# Designing a minibinder for SdhE

The target is the FAD assembly factor SdhE from Vibrio vulnificus.

Target sequence: MYTTEEKARIRWACRRGMLELDVVVMPFFEECFDKLSEQEQRDFVSLLECDDPDLFTWVMGHGRSENLGHASMVDKIVAHNLSKVR

Starting binder sequence: HNNETEEEAEEERRYIKEILELIFRTLLEKSGPEAGKRLYEGQYAFARSMGDEKLIAIAKNVYRAFQEALAAQ

Modelled complex:
């Protein structure tokens, strides 16, 4: 489980430098991260270590990570954001 | 192509369209015209590389709506 200080660092990491990513990643963190399992939380944190071009490629459906935890986490992030549009 | 993968291709187009609409809507709220142009150019290039005319049209239509909404602000 992550402490308040650790979550603050994770929140900072959600600010990518690509506005296109920020609008998908940050809402998922704020709304879903605390509800994830411990393994899913680790997968999310690990996913944030990937480069912005890779993350965006995966979010857009133009490719898929070879890391299954990352690929599954991208699916969760996108599904959450799309559910809010309806 | 018109084989057993056409339904999969249409599902992928729907997914891409929905994600593009979400991101452009948020960019409109944050007044990010340069980010919007960069997003469009990347999506157009991807659709061209796939040779997918329907995906090209999706990218153009979503971007046009963004430009029109931005101009109306």
């Amino acid at each position: 489980m992550y402490t308040t200080e650790e979550k603050a660092r994770i929140r900072w990491a959600c600010r990518r430098g690509m506005l296109e990513l920020d609008v998908v990643v940050m809402p998922f963190f704020e709304e879903c991260f605390d509800k994830l399992s411990e393994q899913e939380q680790r997968d999310f944190v690990s996913l944030l270590e990937c480069d912005d071009p890779d993350l965006f490629t995966w979010v857009m459906g133009h490719g898929r990570s070879e890391n299954l935890g990352h690929a599954s986490m991208v699916d969760k992030i996108v599904a959450h954001n799309l559910s809010k549009v309806r | 192509h018109n084989n057993e993968t056409e339904e999969e291709a249409e599902e992928e187009r729907r997914y891409i369209k929905e994600i593009l609409e979400l991101i452009f809507r948020t960019l409109l709220e944050k007044s990010g015209p340069e980010a919007g142009k960069r997003l469009y150019e990347g999506q157009y290039a991807f659709a061209r590389s796939m040779g997918d005319e329907k995906l090209i049209a999706i990218a153009k239509n979503v971007y046009r709506a963004f430009q029109e909404a931005l101009a109306a602000q």

All structures and binding outcomes here are computed predictions, not measurements.

## The surfaces around target Val23 and Phe56

Trial 1. What does Thr26→Arg, in the binder's first helix, do?

Prediction: The variant is expected to be a much stronger binder and becomes the best design so far. Threonine only rests against target Val23. Arginine keeps that contact and hydrogen-bonds to target Asn81 and the backbones of Val23 and Arg86. Its long reach and polar tip probably outweigh any repulsion from nearby target Lys84.

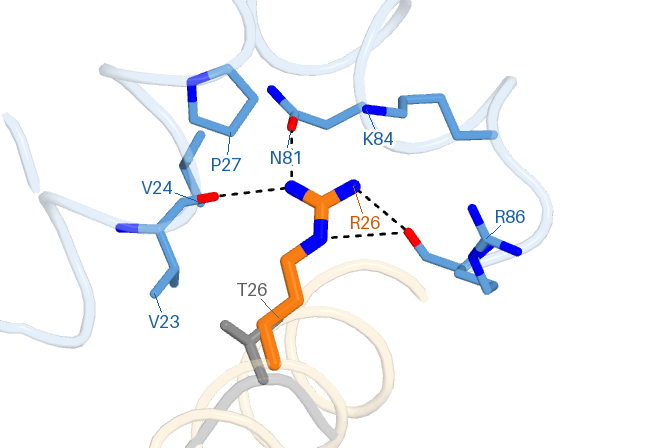
Thr26→Arg, with the old side chain gray, the new one orange and target residues, including Val23, Asn81, Lys84 and Arg86, blue. These views use one predicted model apiece and draw its polar contacts as dashes; a bond that most other predictions lack is treated as absent in the text.

Trial 2. How does Leu39→Arg, in the binder's second helix, fare?

Prediction: It ranks far lower, so leucine stays. Leucine lies against target Phe56, whereas the arginine variant cannot be placed reliably. A charge is plausibly unwelcome beside this nonpolar ring.

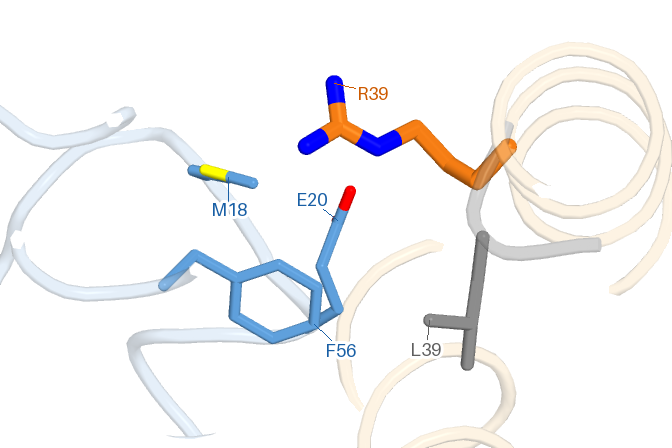
Leu39→Arg, overlaid on the earlier design's pose, with target Met18, Glu20 and Phe56.

## The patch around target Met60

Trial 3. What happens with Ile19→Met in the binder's first helix and Gln43→Asn in its second?

Prediction: The pair is predicted to strengthen binding, and both are kept. Isoleucine touches target Val59 and Met60, while the flexible methionine spans Met60, Val78 and Leu82. Asparagine retains glutamine's hydrogen bond to target His62 and sits against that residue instead of Met60. Either substitution could account for the gain.

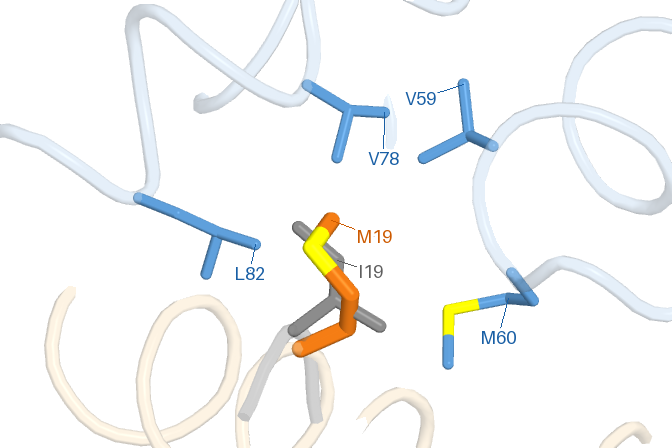
Ile19→Met among target Val59, Met60, Val78 and Leu82.

Trial 4. How does the binder respond to Glu12→Arg and Leu20→Met in its first helix, Gly32→Ala in the loop and Tyr44→Leu in its second helix?

Prediction: Predicted affinity is higher, and all four carry forward. Before and after, binder positions 12 and 32 only graze target Gly61 and Leu19, respectively, and position 44 has no lasting target contact. Binder Met20 touches target Met60 less than leucine does, while binder Leu39 now reaches it. These contacts do not clearly explain the gain.

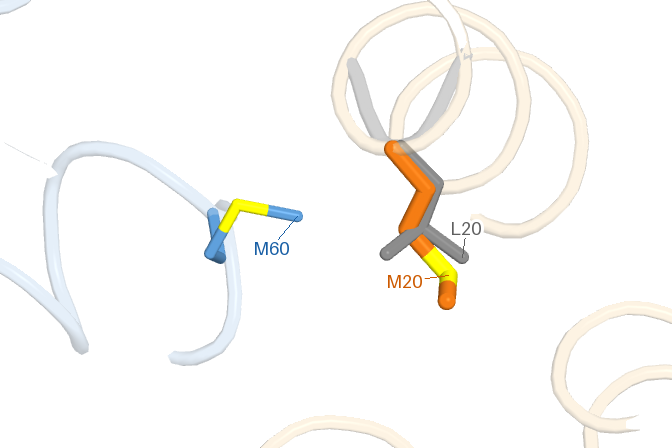
Leu20→Met beside target Met60.

## Around target Glu20 and Leu82

Trial 5. What follows from Ile16→Val in the binder's first helix and Arg38→Gln in its second?

Prediction: The variant ranks about the same and is not adopted. The smaller valine loosens contact with target Met60. Glutamine replaces the salt bridge to target Glu20 with a hydrogen bond and also meets Met18, which may compensate.

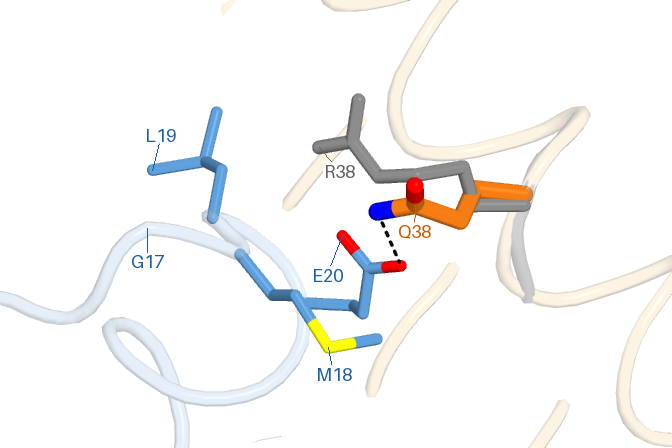
Arg38→Gln near target Met18, Leu19 and Glu20.

Trial 6. What does the charge reversal Glu18→Lys do in the binder's first helix?

Prediction: Predicted affinity is essentially unchanged, and glutamate stays. Either side chain only brushes target Leu82, so charge here seems to matter little.

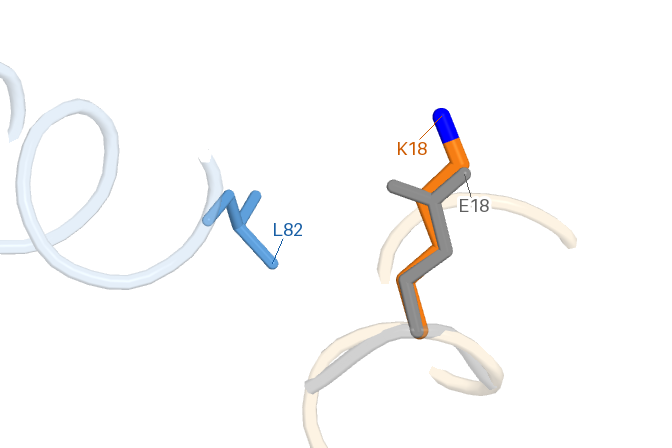
Glu18→Lys beside target Leu82.

Trial 7. How does Arg38→Lys, in the binder's second helix, compare?

Prediction: It ranks about level with the best design so far and is not kept. Lysine loses the salt bridge and scarcely reaches target Glu20, though binder Leu39 gains contact there. The bridge appears dispensable.

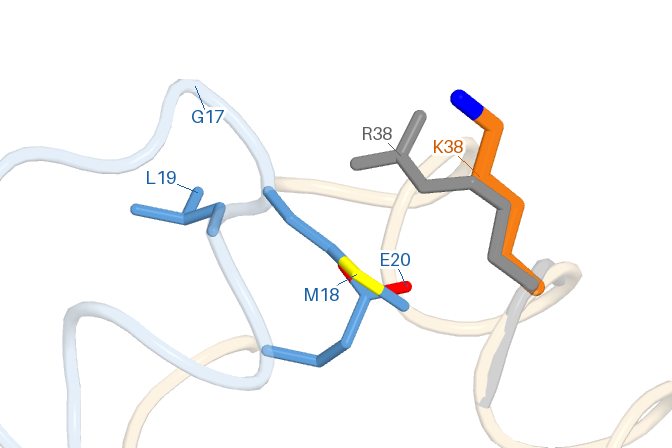
Arg38→Lys with target Gly17 through Glu20.

## The face bearing target Phe56 and Met60

Trial 8. What is the effect of Leu39→His in the binder's second helix?

Prediction: It is predicted to destabilize the complex, so leucine remains. Histidine keeps leucine's contacts with target Phe56 and Met60 and adds Glu20. However, hydrogen bonds from binder Tyr15 to the target Val59 backbone and from binder Asn43 to target His62 disappear. The polar ring may fit poorly enough to shift the surrounding interface.

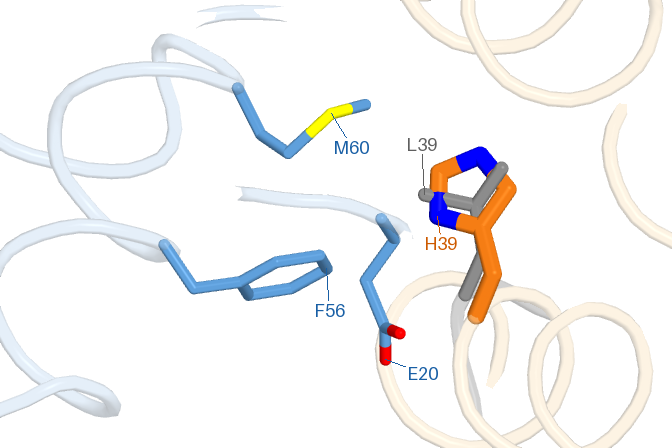
Leu39→His among target Glu20, Phe56 and Met60.

Trial 9. What about Met20→Tyr, Glu29→Ala and Lys30→Arg in the binder's first helix, with Leu39→Phe in its second?

Prediction: This variant is expected to be a weaker binder and is set aside. Tyrosine meets target Met60 more fully, but alanine loses a salt bridge to target Arg86, and arginine keeps target Leu19 while losing Val23. As with histidine, phenylalanine adds contact with target Glu20, and binder Asn43 loses its hydrogen bond. A ring may suit position 39 poorly, though this trial cannot isolate the cause.

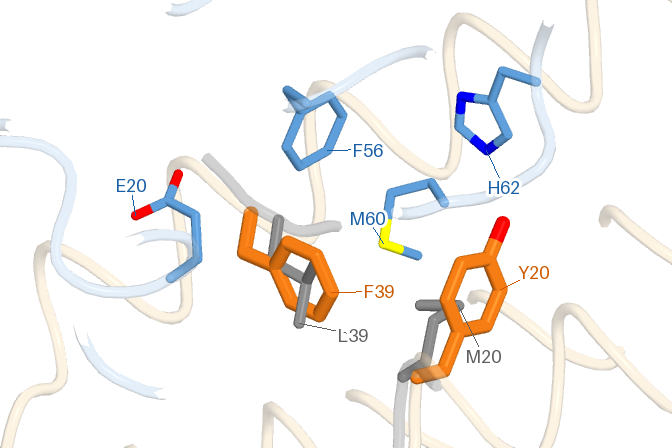
Leu39→Phe and Met20→Tyr with target Glu20, Phe56, Met60 and His62.

## The middle of the binder's first helix

Trial 10. What do Tyr15→Leu and Glu18→Arg do in this helix?

Prediction: The ranking hardly moves, and neither is kept. Leucine gives up tyrosine's hydrogen bond to the target Val59 backbone and its contacts with Met60, Gly61 and Val78. Arginine settles against target Leu82. Either that offsets the loss, or binder Tyr15 contributes less than its contacts suggest.

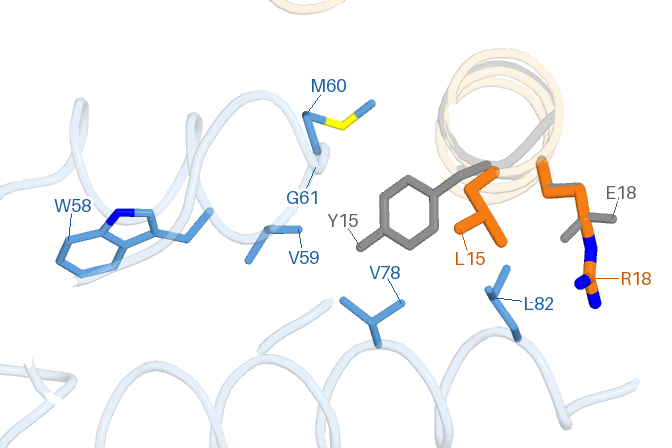
Tyr15→Leu and Glu18→Arg with target Val59, Met60, Gly61, Val78 and Leu82.

Trial 11. How does the binder fare with Ile16→Met?

Prediction: It is expected to bind about as well, and isoleucine stays. Isoleucine rests on target Met60, whereas methionine only skims Met60 and His62. Binder Asn43 gains contact with target Met60, perhaps making up the difference.

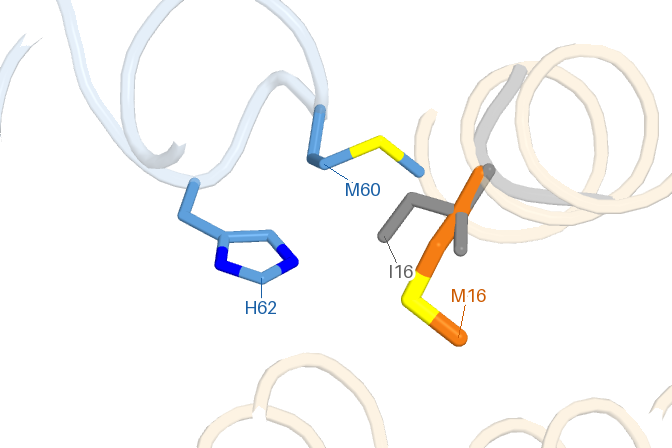
Ile16→Met near target Met60 and His62.

Trial 12. What comes of pairing Ile16→Thr with Glu18→Trp in the binder?

Prediction: Predicted affinity is similar, so neither carries forward. Threonine trades nonpolar contact with target Met60 for a hydrogen bond to its backbone, and the broad tryptophan ring lies against target Leu82. Extra contacts evidently need not raise the ranking.

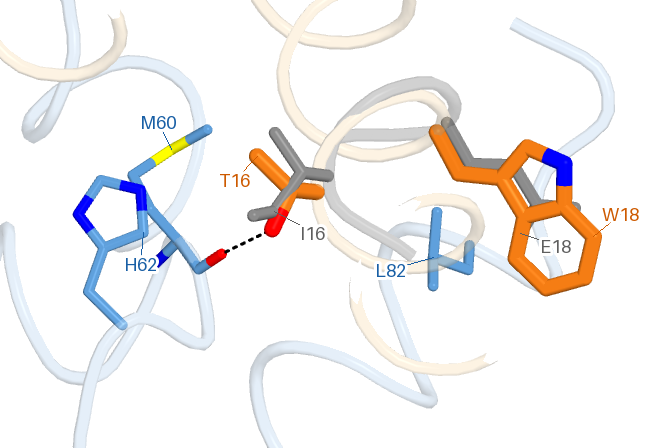
Ile16→Thr and Glu18→Trp with target Met60, His62 and Leu82.

## Around target Asn81, Glu20 and His62

Trial 13. What results from Leu22→Tyr in the binder's first helix, Ala32→Glu in the loop, and Asn43→Ser and Phe46→Val in its second helix?

Prediction: The set is predicted to weaken binding greatly and is dropped. Tyrosine keeps leucine's contact with target Asn81 and adds a hydrogen bond, while binder Arg26 loses its bonds to target Asn81, Val23 and Arg86. The short serine loses the hydrogen bond to target His62, which valine still touches, and glutamate leans on target Leu19. Either loss of hydrogen bonding could explain the fall, but no substitution is isolated.

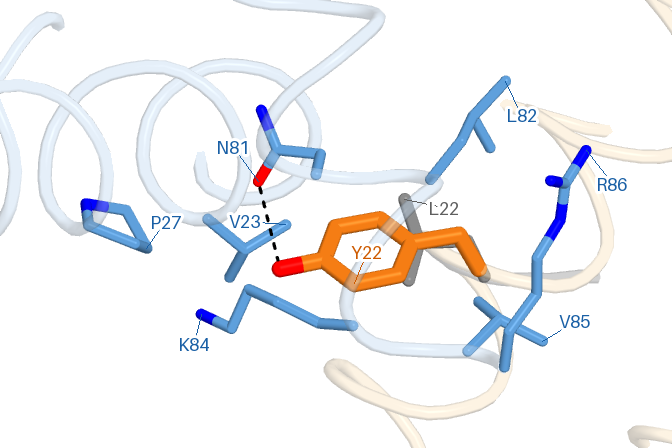
Leu22→Tyr with target Val23, Asn81, Val85 and Arg86.

Trial 14. How do Ile16→Val and Lys30→Leu in the binder's first helix combine with Ala35→Ser and Arg38→Val in its second?

Prediction: The variant ranks about equally and is not adopted. Binder positions 16 and 30 loosen their contacts, the former with target Met60 and the latter with Leu19 and Val23. Binder Val38 touches target Glu20 without a salt bridge, while serine supplies a hydrogen bond to it, possibly compensating.

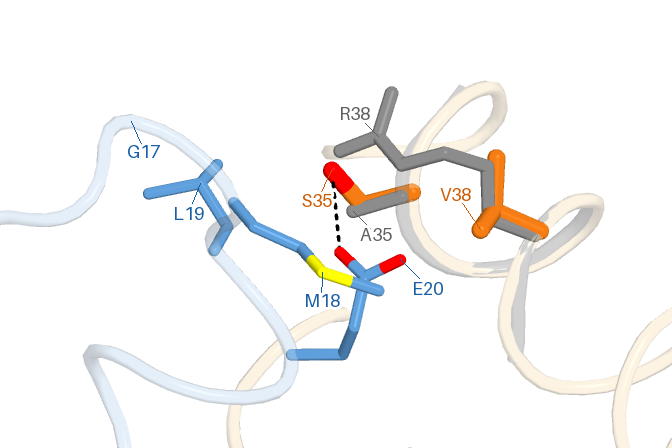
Arg38→Val and Ala35→Ser with target Gly17 through Glu20.

Trial 15. What does Asn43→Met do in the binder's second helix?

Prediction: Predicted affinity is far lower, so asparagine stays. Methionine touches target Met60 and His62 but lacks the hydrogen bond to His62. This lone substitution suggests that nonpolar contact cannot replace that bond, which glutamine also makes and serine does not.

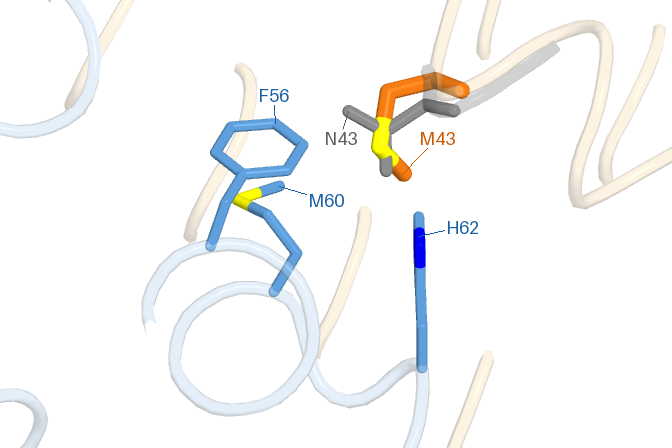
Asn43→Met with target Phe56, Met60 and His62.

Trial 16. How does Phe46→Tyr, in the same binder helix, compare?

Prediction: The complex is predicted to be about as stable, and phenylalanine is retained. Both rings lie against target His62, and the added hydroxyl makes no new hydrogen bond to the target.

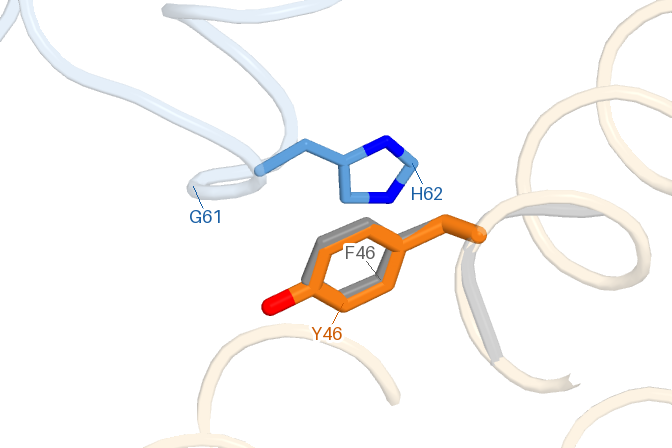
Phe46→Tyr beside target Gly61 and His62.

## The whole interface

The best design overall comes from trial 4 and is expected to be a much stronger binder than the start. It carries Glu12→Arg, Ile19→Met, Leu20→Met, Thr26→Arg, Gly32→Ala, Gln43→Asn and Tyr44→Leu.

Final binder sequence: HNNETEEEAEERRRYIKEMMELIFRRLLEKSAPEAGKRLYEGNLAFARSMGDEKLIAIAKNVYRAFQEALAAQ

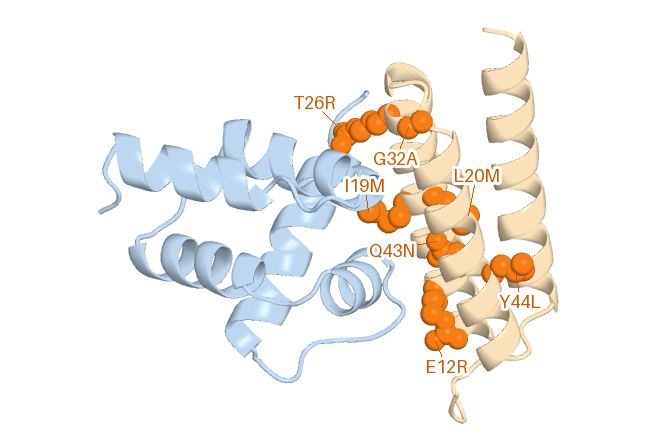
The final complex, with the target pale blue, the binder pale orange and side chains that differ from the start as orange spheres.

The predictions favor a binder with nonpolar contacts flanked by well-placed hydrogen bonds. The clearest preferences are arginine at binder position 26, reaching target Asn81 and nearby backbone; leucine at 39, against target Phe56 and Met60; and an amide such as asparagine at 43, bonded to target His62. Methionine at 19 fits the patch of target Met60, Val78 and Leu82, though its benefit is not isolated.

Binder positions 16, 18 and 38 tolerate varied side chains, and 46 accepts phenylalanine or tyrosine. The predictions disfavor arginine, histidine and possibly other rings at 39, side chains at 43 that give up the bond to target His62, and probably any neighboring substitution that disturbs the hydrogen bonds of binder Arg26.